# Mutating a nanobody against an N-acetyltransferase domain-containing protein

Target, an N-acetyltransferase domain-containing protein: MSVLVDDRRTGLEIGYAATDWTNPITFDDYEQAMRDWSVQTIVKNSQPIGAVYRKGDELHVSILPAWRCQWVTKGILRQLFNRKKIATQVSAGHDYMYGILERLGFKQTTGNWMVKEQNHGH

Starting nanobody, numbered sequentially rather than by an antibody scheme: QVQLQESGGGLVQAGGSLRLSCAASERISNFRAAGWFRQAPGREREFLAQILLRYDITYYAESVKDRTTISRDNAKNTVYLEMNNLNADDTGIYFCAASPRLSPPSSEGYDYWGQGTQVTVSS

Modelled complex:
């Protein structure tokens, strides 16, 4: 069972590790770039496996390669996507997410962006 | 002053395996990342494997991931590389590296380097 944990430091470290850097930056530069984002850790089987980043309507998830396709449960999807408006990107290595997001009411817009508006008023 | 010393290199038959060791002069738990690289003559240094020591998260270059394992033994202050099914393209100098901070799987992310150990794969 995958759960969100309110642990910013671990989330930043795991998220940095989960990123496929084409132009690597230092952890310090990465941490500075993320300073305005809220960061949580995804934990499964007592192991940190990913990070969730939120700012405004944007939500992004980074998952360690070994756990891709294995982290998704109804519980964590509910915790992640219970907001009225969400915008997210589906990165390379996460193509399995397009179908899941579509079933959750997201629509693909430009490129790899997926956007949701809640079907109910709130 | 951090020192890293590789051992376990030498002559290996094609199809065989190697097990390299990297002994650190201080506790490896003081580092955040350790990695293995190699360099063949006339080629750029190539990333092989990395372990993020706090979490035991491992990464492998795509070209070797099916036959390569990085591991560590904190009690012995040692990081290991095991590689199976060797071929002539695996010949080169193998380097251990370590960093006090999280680093991407590239040589620029590492502060401390060993002197390297020669691995030669014969037919």
């Amino acid at each position: 069972m995958s759960v969100l944990v309110d642990d910013r430091r671990t989330g930043l470290e795991i998220g940095y590790a989960a990123t496929d850097w084409t132009n690597p930056i230092t952890f310090d530069d990465y941490e500075q770039a993320m300073r305005d984002w809220s960061v949580q850790t995804i934990v499964k089987n007592s192991q940190p496996i990913g990070a969730v980043y939120r700012k405004g309507d944007e939500l992004h998830v980074s998952i360690l390669p070994a756990w891709r396709c294995q982290w998704v449960t109804k519980g964590i999807l509910r915790q992640l996507f219970n907001r009225k408006k969400i915008a997210t990107q589906v990165s390379a290595g996460h193509d399995y997410m397009y179908g899941i997001l579509e079933r959750l009411g997201f629509k693909q817009t430009t490129g790899n962006w997926m956007v949701k508006e809640q079907n109910h008023g709130h | 002053q951090v020192q890293l010393q590789e051992s376990g290199g030498g002559l290996v038959q094609a199809g065989g395996s190697l097990r390299l060791s990297c002994a650190a002069s201080e506790r490896i738990s003081n580092f955040r990342a350790a990695g293995w690289f190699r360099q063949a003559p006339g080629r750029e240094r190539e990333f092989l494997a990395q372990i993020l020591l706090r979490y035991d998260i491992t990464y492998y270059a795509e070209s070797v991931k099916d036959r390569t394992t990085i591991s560590r033994d904190n009690a012995k202050n040692t990081v290991y590389l095991e590689m199976n099914n060797l071929n002539a393209d695996d010949t080169g100098i193998y380097f251990c590296a370590a960093s006090p901070r999280l680093s991407p799987p590239s040589s620029e992310g590492y502060d401390y380097w060993g002197q390297g150990t020669q691995v030669t794969v014969s037919s």

All structures and binding effects here come from computation, not from experiment.

## Candidate 1: R54->Q/Y55->F/P104->I

The starting nanobody has no reliably modelled position on the target, so its contacts are unknown. What comes of removing a charge and a hydroxyl from CDR2 and a proline from CDR3?

Prediction: The candidate is a poorer predicted binder. Its placement is also uncertain, so contacts cannot explain the result. The starting sequence remains the working design.

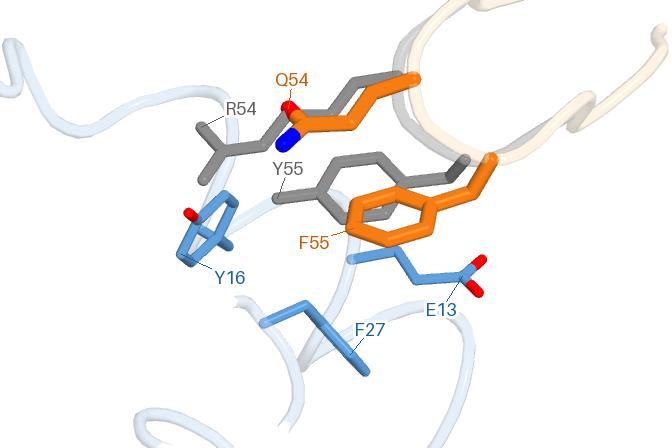
Nanobody mutations R54->Q and Y55->F with target E13, Y16 and F27, showing old side chains in gray, new ones in orange and target residues in blue. Each close-up shows one of several predicted models, with close polar atoms joined by dashes; the text goes by what most predictions agree on, which may be fewer bonds.

## Candidate 2: I57->V

I57 lies in CDR2 and has no known partner. Does shortening it by one carbon matter?

Prediction: The nanobody is predicted to bind better. It now takes a defined position, with V57 against target A17. The smaller side chain may let CDR2 sit closer to that helix. I57->V enters the working design.

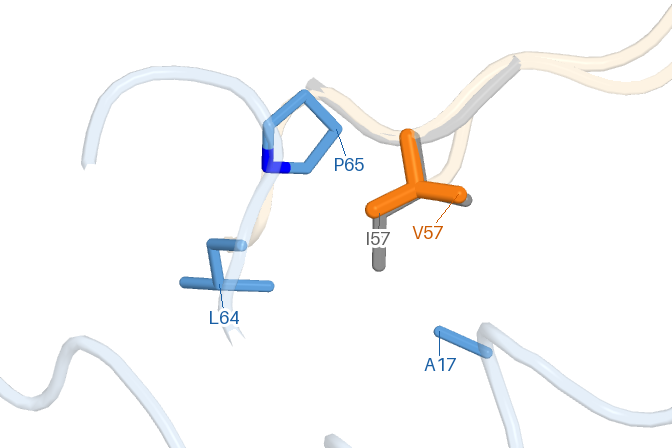
I57->V with target A17, L64 and P65.

## Candidate 3: P105->L

P105 in CDR3 rests against target W21, a loop residue. How does a larger hydrophobic side chain fare here?

Prediction: It scores far below the working design, and the model can no longer place the nanobody with confidence. Proline both restrains the backbone and stacks well on aromatic rings, and leucine probably replaces neither function.

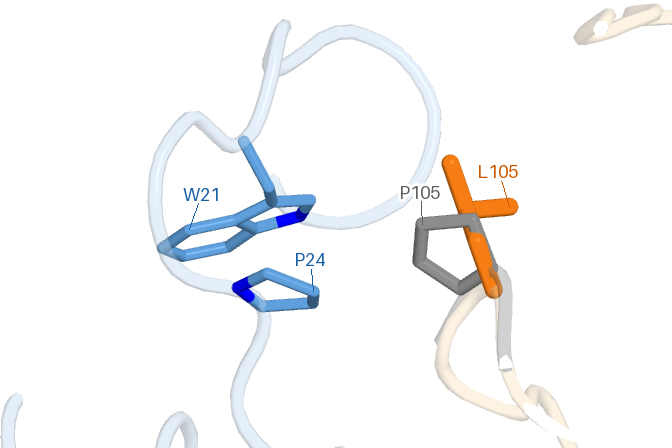
P105->L with target W21 and P24.

## Candidate 4: P105->V

Valine is closer in size to the proline that meets target W21. What does this exchange do?

Prediction: This mutation is predicted to be very harmful too, leaving the binding position unresolved. With two hydrophobic replacements giving the same result, the proline ring itself seems to matter. P105 stays.

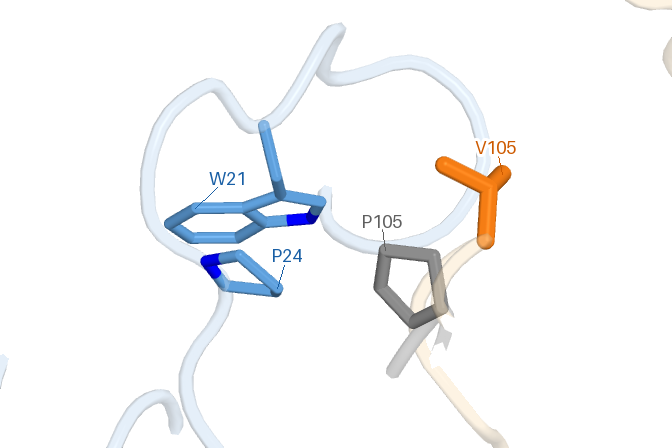
P105->V with target W21 and P24.

## Candidate 5: L102->P

L102 in CDR3 touches target E13, Y16 and F27, all in helices. What is the effect of a proline here?

Prediction: The candidate is a much poorer predicted binder, with no dependable docking arrangement. Proline shortens the side chain and restricts the backbone, which may not suit the loop in this particular sequence. The working design keeps L102.

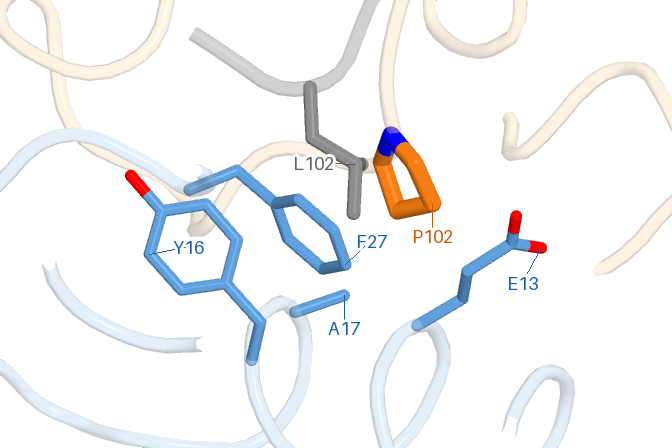
L102->P with target E13, Y16, A17 and F27.

## Candidate 6: R32->D

R32 in CDR1 forms a salt bridge with target E13. What happens when its charge is reversed?

Prediction: The nanobody is predicted to bind far worse, and its placement becomes uncertain. Aspartate would face a negative glutamate, so an attraction probably turns into a repulsion. R32 is retained.

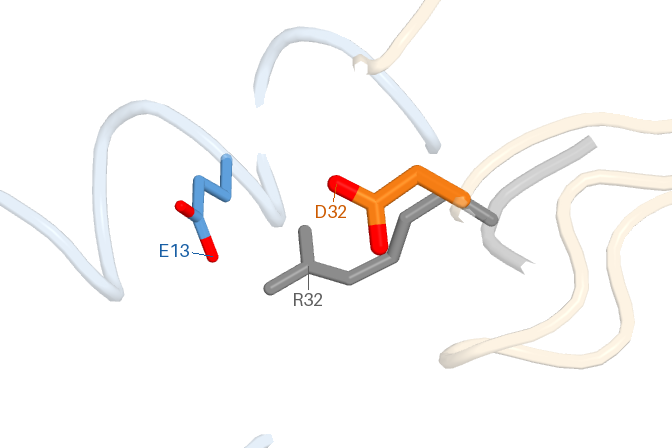
R32->D with target E13.

## Candidate 7: Y59->W

Y59 in CDR2 lies against target W21. How does a bigger aromatic ring system compare?

Prediction: Tryptophan scores far below tyrosine, and no trustworthy complex emerges. The added bulk may be hard to fit beside target W21, though there are no new contacts to confirm this. Y59 stays.

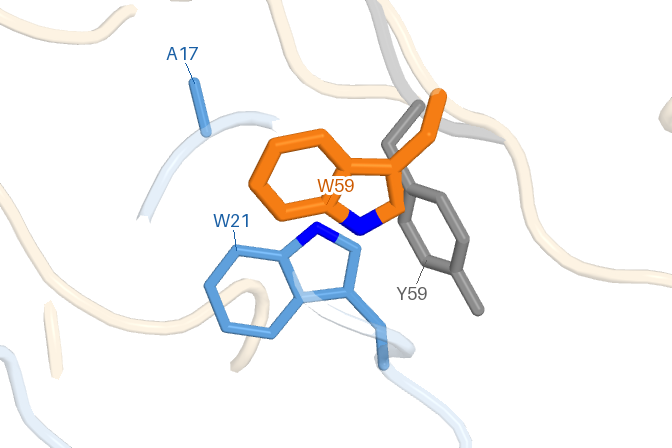
Y59->W with target A17 and W21.

## Candidate 8: R32->K

Lysine keeps the positive charge that R32 presents to target E13, but on a differently shaped tip. Does the difference count?

Prediction: The mutation is predicted to be harmless, with no clear gain. K32 preserves the salt bridge but comes near the like charge of target R9, while nanobody P104 picks up target I25. Taken with the aspartate result, this suggests that positive charge is the main requirement. The working design keeps arginine.

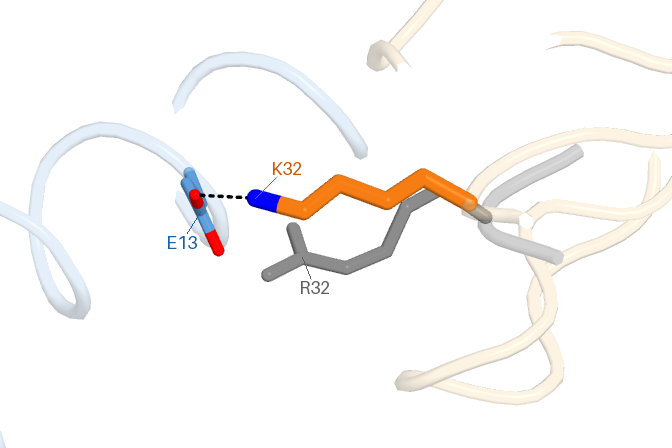
R32->K with target E13.

## Candidate 9: L102->A

Alanine trims the leucine that contacts target E13, Y16 and F27 to a methyl group. What follows?

Prediction: Predicted binding is far worse, and the model cannot settle on a position for the nanobody. A methyl group probably offers too little surface to the two aromatic rings. The mutation is dropped.

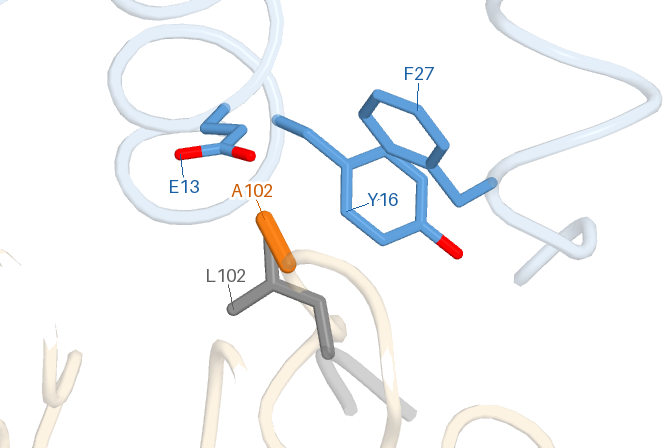
L102->A with target E13, Y16 and F27.

## Candidate 10: L102->W

Tryptophan gives position 102 a broad aromatic face where leucine meets target E13, Y16 and F27. How does it rank?

Prediction: It scores far below the working design, again without a reliable placement. Since both shrinking and enlarging the side chain are costly, this patch appears to need a close match in shape. L102 is unchanged.

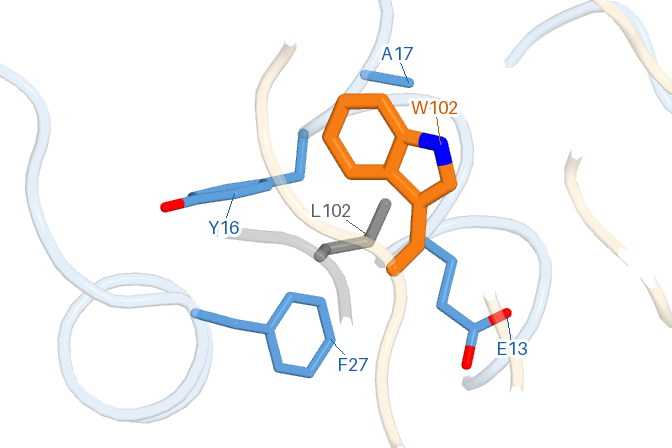
L102->W with target E13, Y16, A17 and F27.

## Candidate 11: V57->F

V57 sits against target A17. What does a phenyl ring do in its place?

Prediction: The change is predicted to be very harmful, and the defined binding position disappears. Valine now outranks both isoleucine and phenylalanine, which suggests that space here is limited. V57 remains.

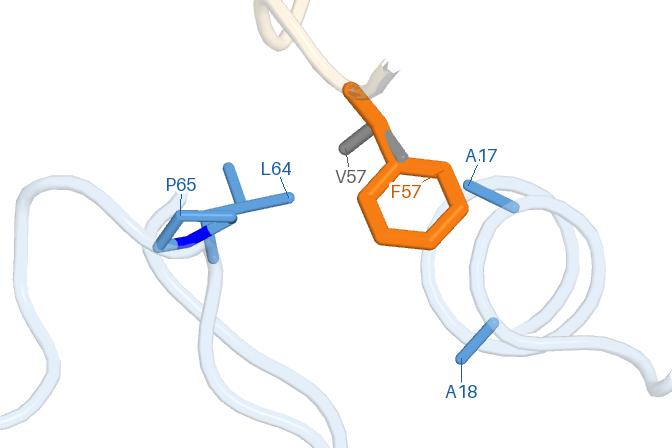
V57->F with target A17, A18, L64 and P65.

## Candidate 12: P104->N

P104 in CDR3 contacts target W21. How does a small polar residue perform there?

Prediction: The candidate is a far poorer predicted binder and cannot be positioned with confidence. Asparagine likely loosens the loop and gives the tryptophan a less suitable surface. The proline is kept.

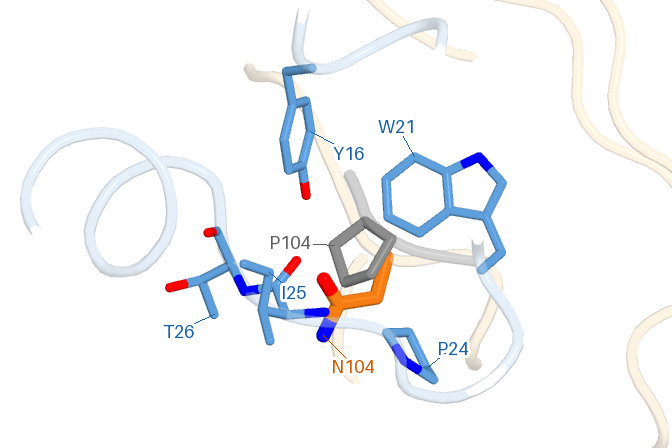
P104->N with target Y16, W21, P24, I25 and T26.

## Candidate 13: L52->N

L52 in CDR2 leans on target A17. What results from swapping it for an amide of similar size?

Prediction: The nanobody is predicted to bind much worse, with its location on the target in doubt. This version of the design may depend on the leucine contact to hold its position. L52 stays in the working design.

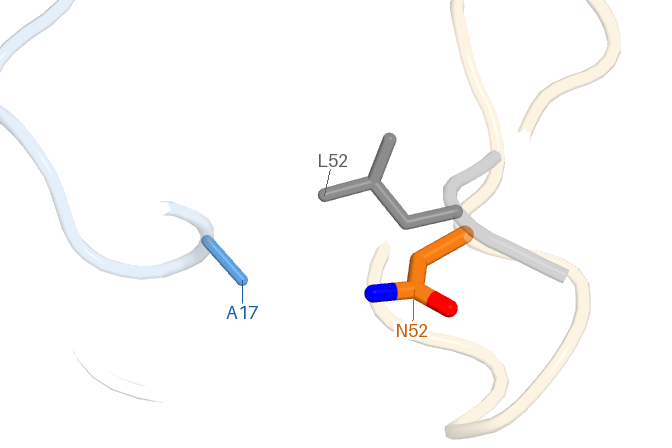
L52->N with target A17.

## Candidate 14: Y55->F/S99->A/L102->P

Y55 in CDR2 hydrogen-bonds to target E13 and lies against E13, I14 and L64. In CDR3, S99 has no consistent target partner, while L102 meets target E13, Y16 and F27. What do these mutations do together?

Prediction: The combination scores above the working design and replaces it. F55 gives up the hydrogen bond and contacts target I14, P48 and L64, a nonpolar patch that plausibly suits phenylalanine. P102 keeps the leucine's partners, and A99 makes no steady contact. Elsewhere, nanobody R54 gains a hydrogen bond and packing with target T10, and nanobody P104 reaches target I25.

No single mutation can be credited. L102->P was very harmful alone, so its effect evidently depends on the accompanying changes, perhaps through the way the loops sit.

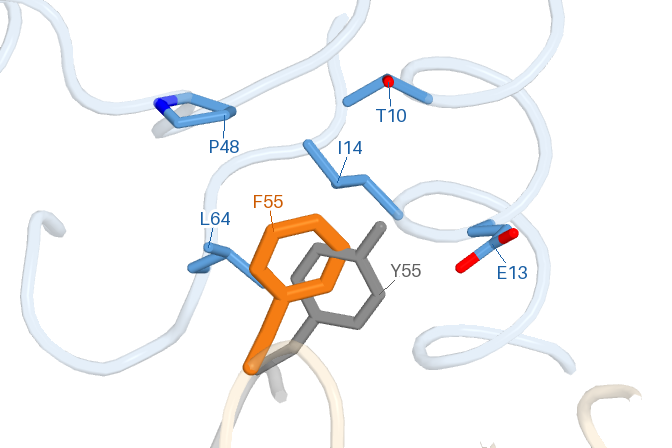
Y55->F with target T10, E13, I14, P48 and L64.

## Candidate 15: R32->H/Y59->N/P104->Y

R32 pairs with target E13, Y59 touches target W21, and P104 lies against target W21, I25 and T26. How does changing a residue in each CDR turn out?

Prediction: The candidate scores far below the working design and is set aside. The nanobody shifts on the target. H32 only grazes target E13, N59 brushes A17, L64 and P65, and Y104 contacts Y16, W21 and P24. Nanobody F55 gains target T10 and E13, and V57 gains P48, but L52 loses A17 and R54 loses T10.

Histidine is usually uncharged, so the missing salt bridge is a plausible cause, as is the loss of proline. This candidate cannot separate them.

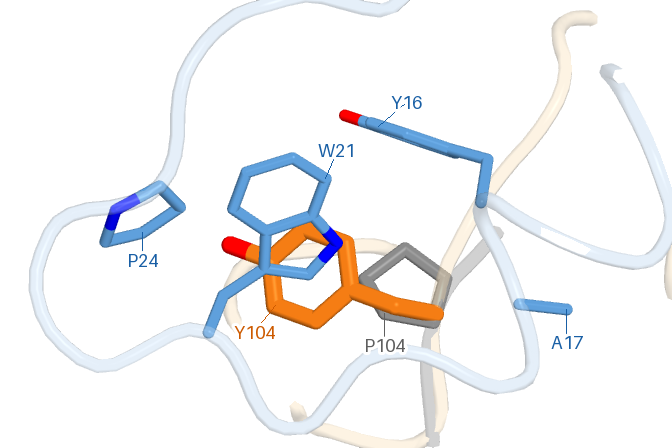
P104->Y with target Y16, A17, W21 and P24.

## Candidate 16: L52->N

L52 still contacts target A17, but the working design now includes F55, A99 and P102. What does asparagine do in this setting?

Prediction: This time the mutation is predicted to be helpful, and it is carried forward. N52 makes only slight contact with target A17, while nanobody F55 adds a contact with target E13. The contacts do not fully explain the reversal from candidate 13. Possibly the revised interface no longer needs the leucine, and removing it lets CDR2 settle.

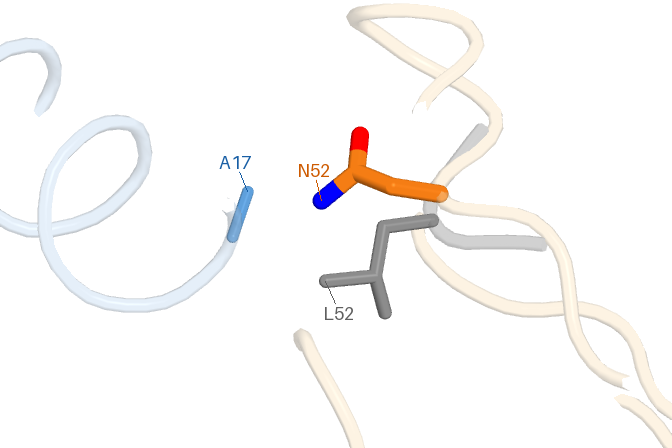
L52->N with target A17.

## Candidate 17: Y59->N

Y59 continues to rest on target W21. What is the effect of asparagine here as a single mutation?

Prediction: The candidate scores about level with the working design, which keeps Y59. N59 has no lasting target contact, and nanobody P105 gains one with target P24. The tyrosine's contact seems dispensable in this design. That points toward the other mutations in candidate 15, although the surrounding sequence differs.

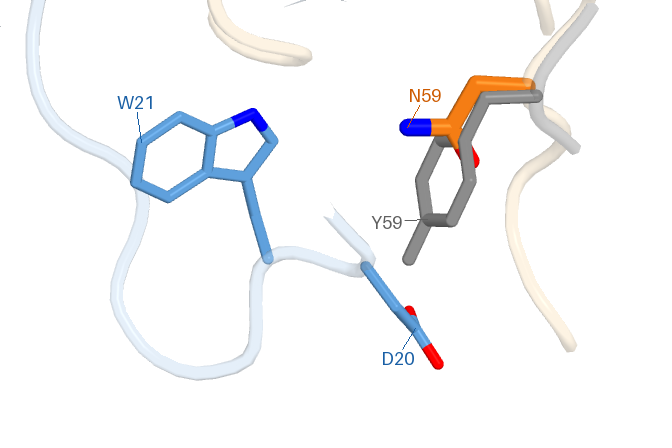
Y59->N with target D20 and W21.

## Candidate 18: Y59->I

Isoleucine puts a branched, nonpolar side chain where Y59 meets target W21. How does it compare?

Prediction: The mutation is predicted to be harmless but brings no advantage, so Y59 stays. I59 makes no steady contact. Nanobody P104 and P105 both gain target P24, and P105 loses W21. Position 59 appears to tolerate smaller residues, whereas the larger tryptophan was costly in an earlier design.

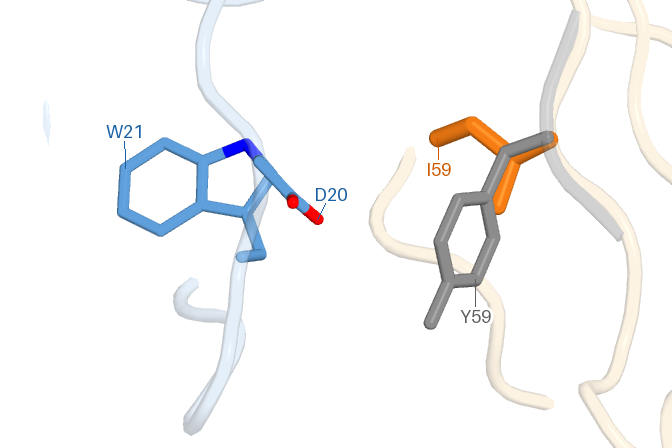
Y59->I with target D20 and W21.

## The best design and what the target wants

Candidate 16 is the best design overall, carrying L52->N/Y55->F/I57->V/S99->A/L102->P. It is predicted to bind far better than the starting nanobody, though confidence in its modelled interface is only moderate.

Final nanobody: QVQLQESGGGLVQAGGSLRLSCAASERISNFRAAGWFRQAPGREREFLAQINLRFDVTYYAESVKDRTTISRDNAKNTVYLEMNNLNADDTGIYFCAAAPRPSPPSSEGYDYWGQGTQVTVSS

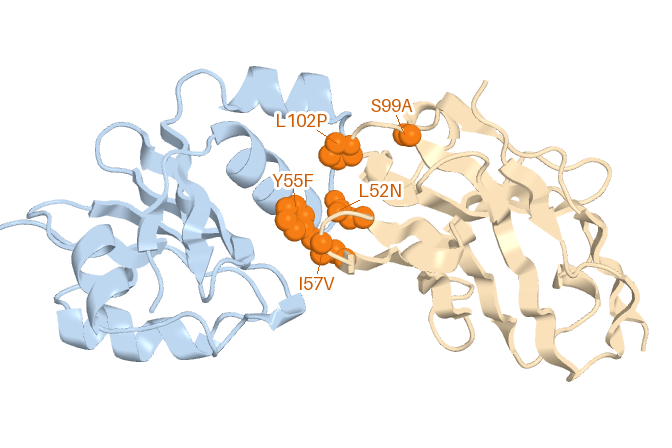
The whole final complex, with the target in pale blue, the nanobody in pale orange and side chains that differ from the start as orange spheres.

The predictions favor positive charge around target E13. Nanobody R32 and R54 both form salt bridges with it in the final model, and R54 also hydrogen-bonds to target T10. Lysine serves about as well at position 32.

Beside these charges, they favor closely fitted nonpolar side chains. Nanobody F55 covers target E13, I14, P48 and L64, and the small V57 meets target A17 and P65. In CDR3, P102 lies against target E13, Y16 and F27, P104 against I25 and T26, and P105 against W21. Nanobody Y59 also touches target W21, but can give way to asparagine or isoleucine with little predicted change.

The predictions argue against a negative charge at nanobody position 32, against added bulk at 57, 59 or 102, against alanine at 102, and against replacing the prolines at 104 and 105. They favor P102 and N52 only in context: P102 alongside F55 and A99, and N52 once those changes are in place.